The target is the crossover junction endodeoxyribonuclease RuvC from unclassified Candidatus Dependentiae.

Target sequence: MSNEARVILGVDPGFVSAGFGVIRLFEKRAELLESGVLAQSSQTTIPARIERFHDFMAEKITTYSVTDLALETPFLGKNAQNFLKLGYLRGVLLLLGQRQGLIIHEFSPREIKLLITGSGRAEKEQVARVLLRLFPSLMMPRKLDATDAVAVALCGLWQLQQKFSLAAR

Starting minibinder sequence: MIVYVQVAFNGDDVVDVFSVEGYPSTRHAARGVLRELSDRANRILAYEFEVDENGESAILDRIEVSTDD

In silico complex, binder last:
């Protein structure tokens, strides 16, 4: 078990707008290192967008020496085609994580709400309110779309902290 | 600077989210807020975080307190 820093990359995949957040956990201190959005033109081809998504996330993994990847569990919604297309991006992230030796964390929407707010019945707006108070930089207009990615990254951090707290007993 | 983010509950429902300062610890902040909210809340999830001069923040602690504690 490593006593060194853990760096969690949370991703909210999207072909037009993909959110990301990078949180470092070291000695119980959780710090947001970067958050943002990869915005892509709807006029670029799907394969080109997949490539740019891959390269962007791979660069973040290298830049911050990421150790963990955090994702929301896939859920088939009302739009099966959109669900399938987002699967391409999820596959890219899983491959990146596997090749880089990252630990992969997955959370359902209910788990994210529970871990961030303390209630699995919380509204998305309430989750966002917590995150904006914890990380005021997310209030910048161009970073509001990163909120979901930061939420899932923070969930990865809490899961790691709980494991370490139990072990320290 | 140390700030305490409070998520207040009535049962399973989140009834408020806000920040307070000036408490000596996360637990003191959560208990103080719970007492102030009285009948409106019975549980607090409290975060302690530090904001530096550049506006960068880090979470230092996370605890839960209820009226039964």
């Amino acid at each position: 078990m490593s006593n060194e820093a853990r760096v969690i990359l949370g991703v909210d995949p999207g072909f037009v707008s993909a959110g990301f957040g990078v949180i470092r956990l070291f000695e119980k201190r959780a710090e947001l290192l970067e958050s943002g959005v990869l915005a892509q033109s709807s006029q670029t081809t799907i394969p080109a967008r997949i490539e740019r998504f891959h390269d962007f996330m791979a660069e973040k993994i290298t830049t911050y020496s990421v150790t963990d990847l955090a994702l929301e569990t896939p859920f088939l919604g009302k739009n099966a085609q959109n669900f399938l297309k987002l699967g391409y991006l999820r596959g890219v992230l899983l491959l990146l994580g596997q090749r880089q030796g990252l630990i992969i964390h997955e959370f359902s929407p209910r788990e994210i709400k529970l871990l961030i707010t303390g209630s699995g019945r919380a509204e998305k707006e309430q989750v966002a309110r917590v995150l904006l108070r914890l990380f005021p930089s997310l209030m910048m207009p161009r970073k509001l779309d990163a909120t979901d990615a930061v939420a899932v990254a923070l969930c990865g951090l809490w899961q790691l902290q709980q494991k370490f707290s139990l072990a320290a007993r | 600077m140390i700030v305490y983010v409070q998520v207040a509950f009535n049962g399973d429902d989140v009834v408020d989210v806000f920040s307070v300062e000036g408490y000596p610890s996360t637990r003191h902040a959560a208990r103080g807020v719970l007492r102030e909210l009285s009948d409106r809340a019975n549980r607090i999830l409290a975060y302690e975080f530090e904001v530096d001069e550049n506006g960068e923040s880090a979470i230092l602690d996370r605890i839960e307190v209820s009226t039964d504690d």

All structures and binding effects here are computed, not measured.

## Variant 1: Leu45Gln

The first parent is the starting design, whose placement on the target is too uncertain to assign contacts. What does swapping Leu45, in its third strand, for glutamine do?

Predicted affinity falls, and the swap is dropped. The variant cannot be placed reliably either, so contacts offer no explanation.

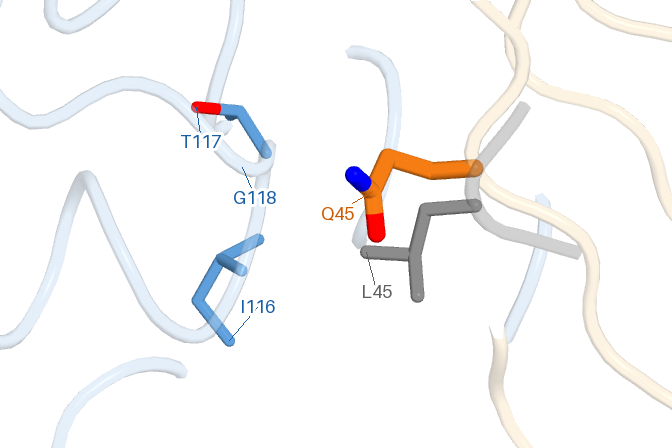
Leu45Gln, with the old side chain gray, the new one orange, and target residues Ile116, Thr117 and Gly118 blue. Dashes in these pictures mark polar contacts in a single prediction; some don't hold up in repeat predictions, and the text doesn't count them.

## Variant 2: Ile59Glu

Ile59, in the binder's fourth strand, likewise has no assignable partners. How does glutamate fare here?

It is predicted to be deleterious, so isoleucine stays. The binding mode remains unresolved, though the position may need a nonpolar side chain.

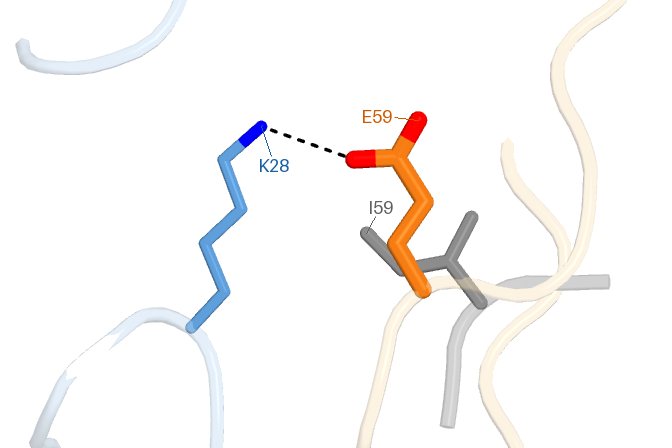
Ile59Glu near target Lys28, with the parent laid onto the variant's pose.

## Variant 3: Phe49Leu

Phe49 lies in the binder's third strand, its contacts also undefined. What happens when it becomes leucine?

Computed binding goes up sharply, and this variant becomes the parent. The binder now has a well-defined pose, with Leu49 against target Leu134. A smaller, still hydrophobic side chain probably fits where the rigid ring does not.

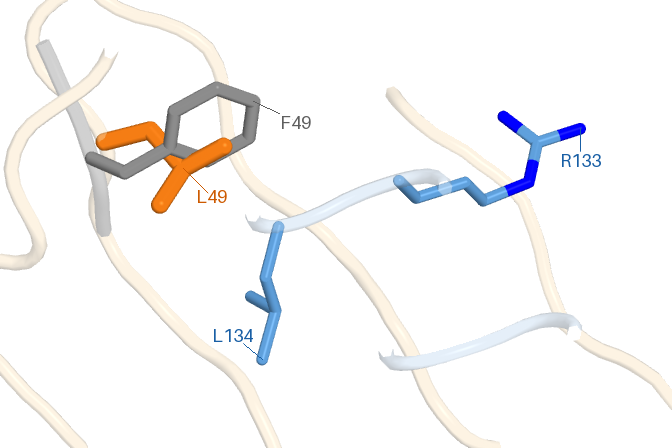
Phe49Leu with target Arg133 and Leu134.

## Variant 4: Glu56Asn

Glu56, in the binder's fourth strand, only grazes target Ser137. Does a shorter, uncharged asparagine change anything?

The swap is predicted to be neutral and is not kept. Asn56 makes no consistent target contact, suggesting that neither residue contributes much.

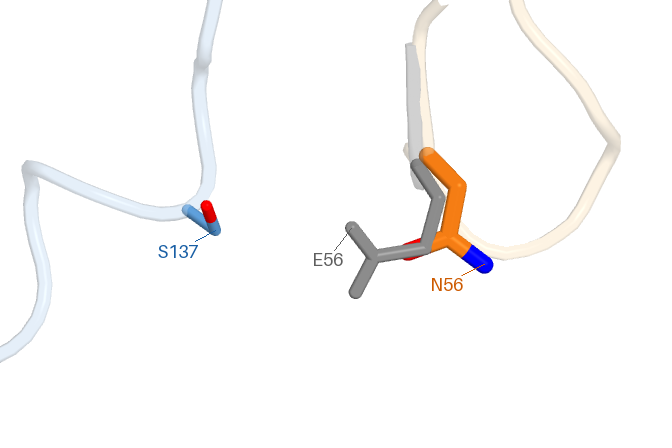
Glu56Asn beside target Ser137.

## Variant 5: Leu49Glu

The binder's Leu49 rests against target Leu134. What follows from putting glutamate there?

Predicted affinity falls steeply, and the parent stands. The variant has no dependable placement on the target. A likely reason is that a carboxylate is costly to strip of water and gains little from a neighboring leucine.

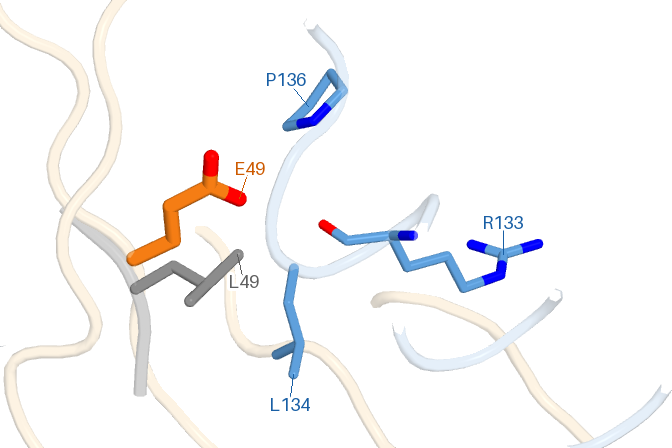
Leu49Glu laid onto the parent's pose, with target Arg133, Leu134 and Pro136.

## Variant 6: Val17Ile

Val17, in the binder's second strand, touches target Arg129 and Val130. What is the effect of isoleucine, one carbon larger?

It is predicted to stabilize the complex and is carried forward. Ile17 keeps both partners and also reaches target Gln126. It probably covers more of the target helix while preserving the beta branching that suits a strand.

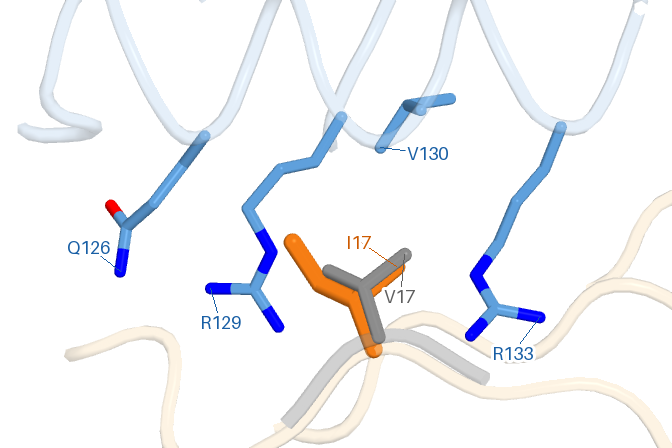
Val17Ile with target Gln126, Arg129, Val130 and Arg133.

## Variant 7: Val5Glu

In the binder's first strand, Val5 sits against target Arg133 and Leu134. How does glutamate compare?

Computed binding goes down a long way, so valine remains. Glu5 forms a salt bridge with target Arg133 but loses Leu134, and binder Ile17 parts from target Gln126. The charge pair apparently cannot repay the lost hydrophobic packing.

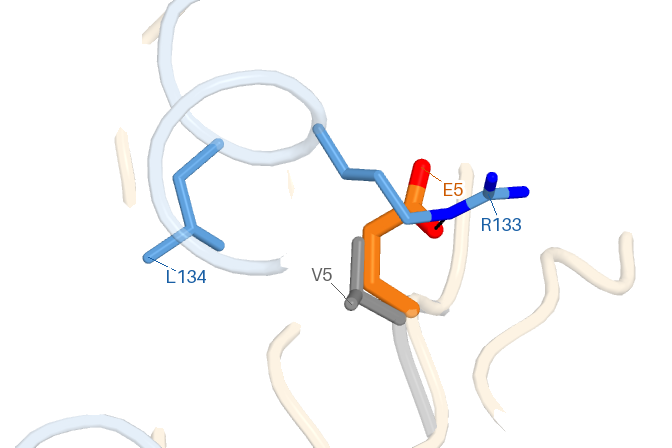
Val5Glu with target Arg133 and Leu134.

## Variant 8: Phe9Leu

Phe9, also in the binder's first strand, covers target Thr117, Gly118 and Ser119. What does leucine do in its place?

Predicted affinity rises, giving a new parent. Leu9 retains only Gly118 and Ser119, but binder Val7 and Tyr47 now meet target Val130, and binder Val14 gains a backbone hydrogen bond to target Gln126. Removing the ring may let the sheet settle closer.

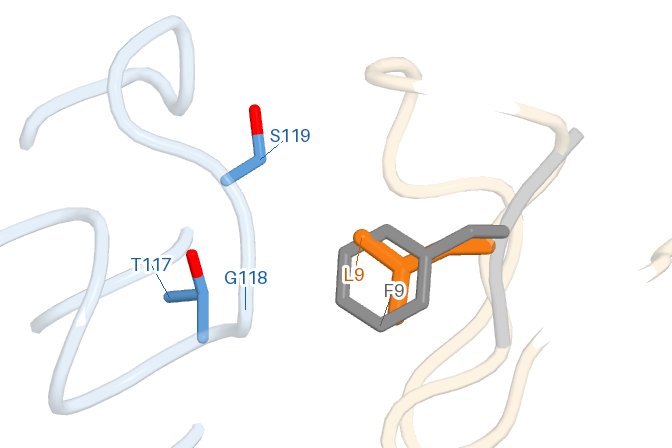
Phe9Leu with target Thr117, Gly118 and Ser119.

## Variant 9: Asp12Asn

Asp12, in a binder loop, hydrogen-bonds through its backbone to target Ser119. What if asparagine removes its charge?

Computed binding holds about level, and the parent is unchanged. Asn12 keeps the bond, as a backbone interaction can with either side chain, and its added contact with target Arg121 seems to matter little.

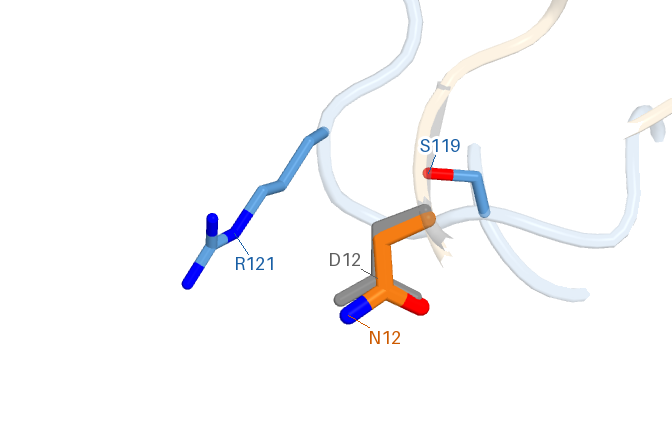
Asp12Asn with target Ser119 and Arg121.

## Variant 10: Ala58Trp

Ala58, in the binder's fourth strand, touches target Glu31. What comes of a much larger tryptophan?

Predicted affinity hardly moves, so alanine stays. Trp58 lies against target Arg29 and Glu31 and hydrogen-bonds to the latter. These charged residues may be served about as well by water.

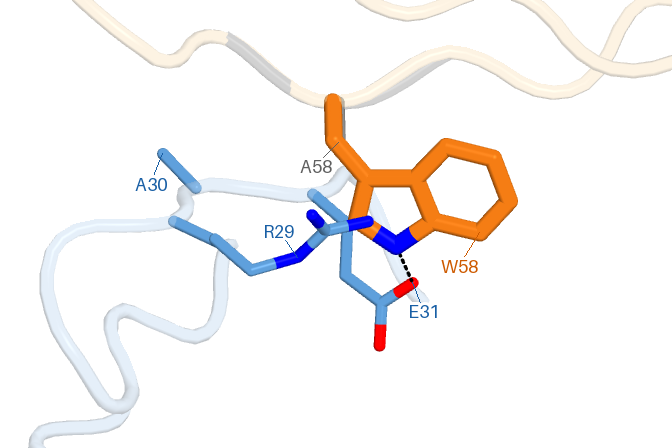
Ala58Trp with target Arg29, Ala30 and Glu31.

## Variant 11: Ile59Leu

In the current parent, Ile59 shares a backbone-to-backbone hydrogen bond with target Ala30 and nestles among target Leu134, Phe135 and Leu154. How does its isomer leucine perform?

The prediction is neutral, and isoleucine is retained. Leu59 keeps the bond but leans on target Trp158 instead, plausibly trading one hydrophobic surface for another.

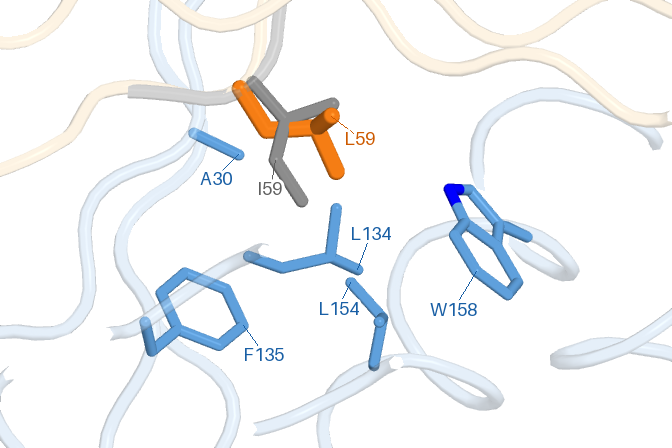
Ile59Leu with target Ala30, Leu134, Phe135, Leu154 and Trp158.

## Variant 12: Ile59Ser

What if the same Ile59, with its backbone bond and nonpolar partners, becomes serine?

This swap is predicted to destabilize the complex and is set aside. Ser59 loses those interactions and merely brushes target Lys28. Other contacts rearrange: binder Ala58 takes over the bond to target Ala30, and binder Ser57 loses its bond to target Leu134. Together with the glutamate and leucine results, this suggests that a sizable hydrophobic side chain holds the strand in register.

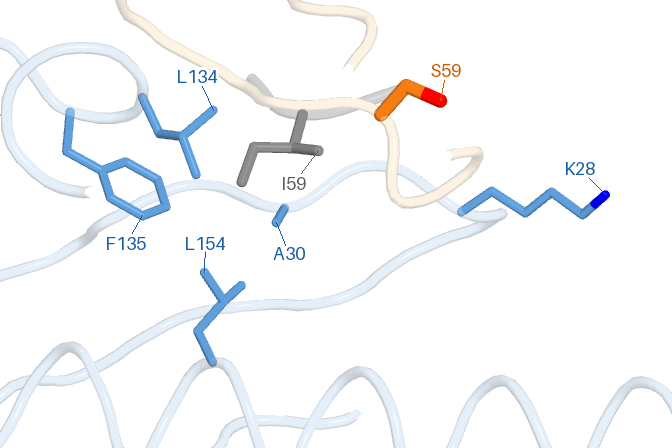
Ile59Ser with target Lys28, Ala30, Leu134, Phe135 and Leu154.

## Variant 13: Arg35Pro

Arg35, in the binder's helix, has no lasting contact with the target. What does proline do there?

Computed binding is essentially unchanged, and the swap is not adopted. Pro35 also stays clear of the target, while binder Ala58 picks up target Arg29. Proline usually strains a helix, so this result need not mean the fold is unaffected.

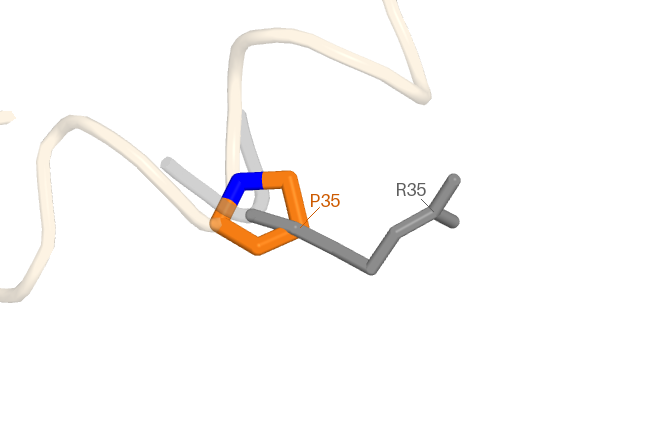
Arg35Pro, with no target residue close enough to draw.

## Variant 14: Arg62Tyr

Arg62, in the binder's fourth strand, hydrogen-bonds to the backbone of target Leu115 and lies against target Trp158. How does tyrosine compare?

It is predicted to be neutral, leaving the parent in place. Tyr62 preserves both interactions and adds a contact with target Lys163. Either residue can presumably supply a hydrogen-bond donor and a broad surface.

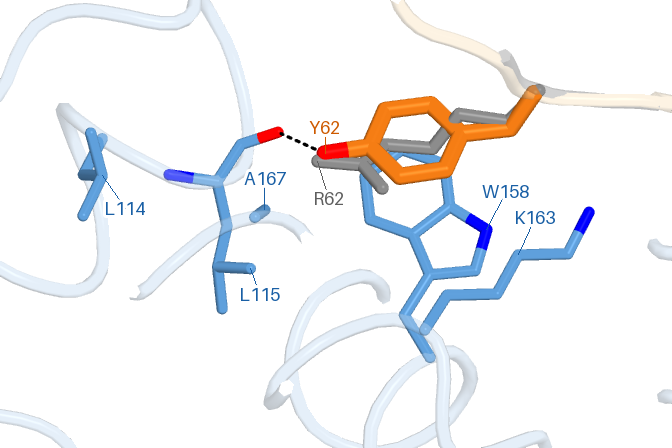
Arg62Tyr with target residues including Leu115, Trp158 and Lys163.

## Variant 15: Val7Ile

Val7, in the binder's first strand, meets target Thr117 and Val130. What does enlarging it to isoleucine do?

Predicted affinity stays about the same, so valine is kept. Ile7 has the same partners, while binder Val14 loses its bond to target Gln126 and binder Tyr47 leaves target Val130. The extra carbon seems to find no new surface, and the contacts do not explain why those losses cost so little.

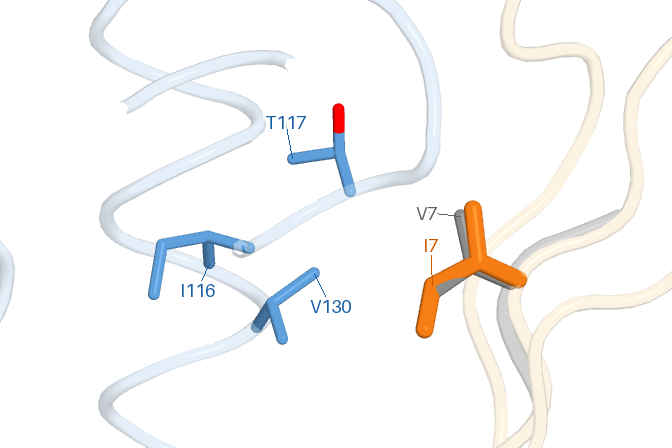
Val7Ile with target Ile116, Thr117 and Val130.

## Variant 16: Leu49Trp

The binder's Leu49 still contacts target Leu134. What results from tryptophan at this position?

Computed binding goes down, and leucine stays. Trp49 touches target Leu134 and Pro136 and hydrogen-bonds to the Leu134 backbone, but binder Val7 loses target Val130 and binder Ala58 loses target Glu31. As may be true of phenylalanine, a bulky ring here seems to disturb how the rest of the sheet sits.

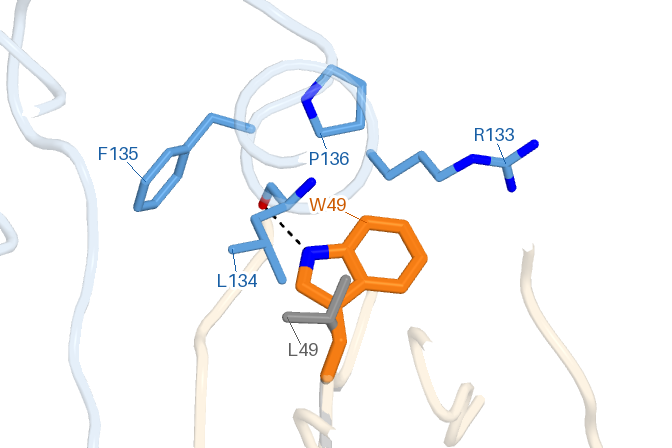
Leu49Trp with target Arg133, Leu134, Phe135 and Pro136.

## The resulting design

The best design combines Phe9Leu, Val17Ile and Phe49Leu, and its predicted binding is far better than that of the start.

Final sequence: MIVYVQVALNGDDVVDIFSVEGYPSTRHAARGVLRELSDRANRILAYELEVDENGESAILDRIEVSTDD

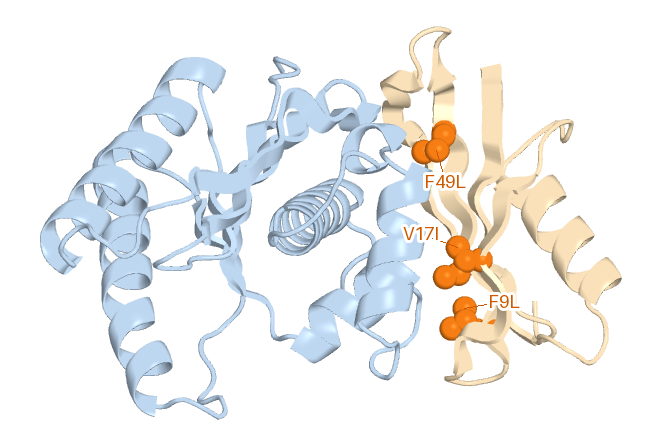
The whole final complex, with the target pale blue, the binder pale orange, and side chains that differ from the start as orange spheres.

## What the target wants

The predictions favor a sheet that presents medium-sized aliphatic side chains to the target surface around Val130 and Leu134. On the binder, that means leucine at 49, valine at 5, isoleucine at 17, isoleucine or leucine at 59, and valine or isoleucine at 7. Leucine at 9 is preferred to phenylalanine beside the target's Gly118 and Ser119.

Polar contacts surround this patch in the modelled complex. Binder Ile59 pairs backbones with target Ala30, and binder Arg43, Tyr47, Ser57 and Arg62 hydrogen-bond to the target backbone, with tyrosine serving about equally at 62. Binder Asp13 and Glu50 form salt bridges with target Arg121 and Arg29, respectively, though no variant tests them.

The predictions disfavor glutamate at binder positions 5, 49 and 59, serine at 59, and large aromatic rings at 49. They also disfavor glutamine at 45, where the final design's leucine meets target Thr117. Added contacts at 12, 58 and 62 bring no clear computed gain, so the priority is a nonpolar patch that fits without crowding.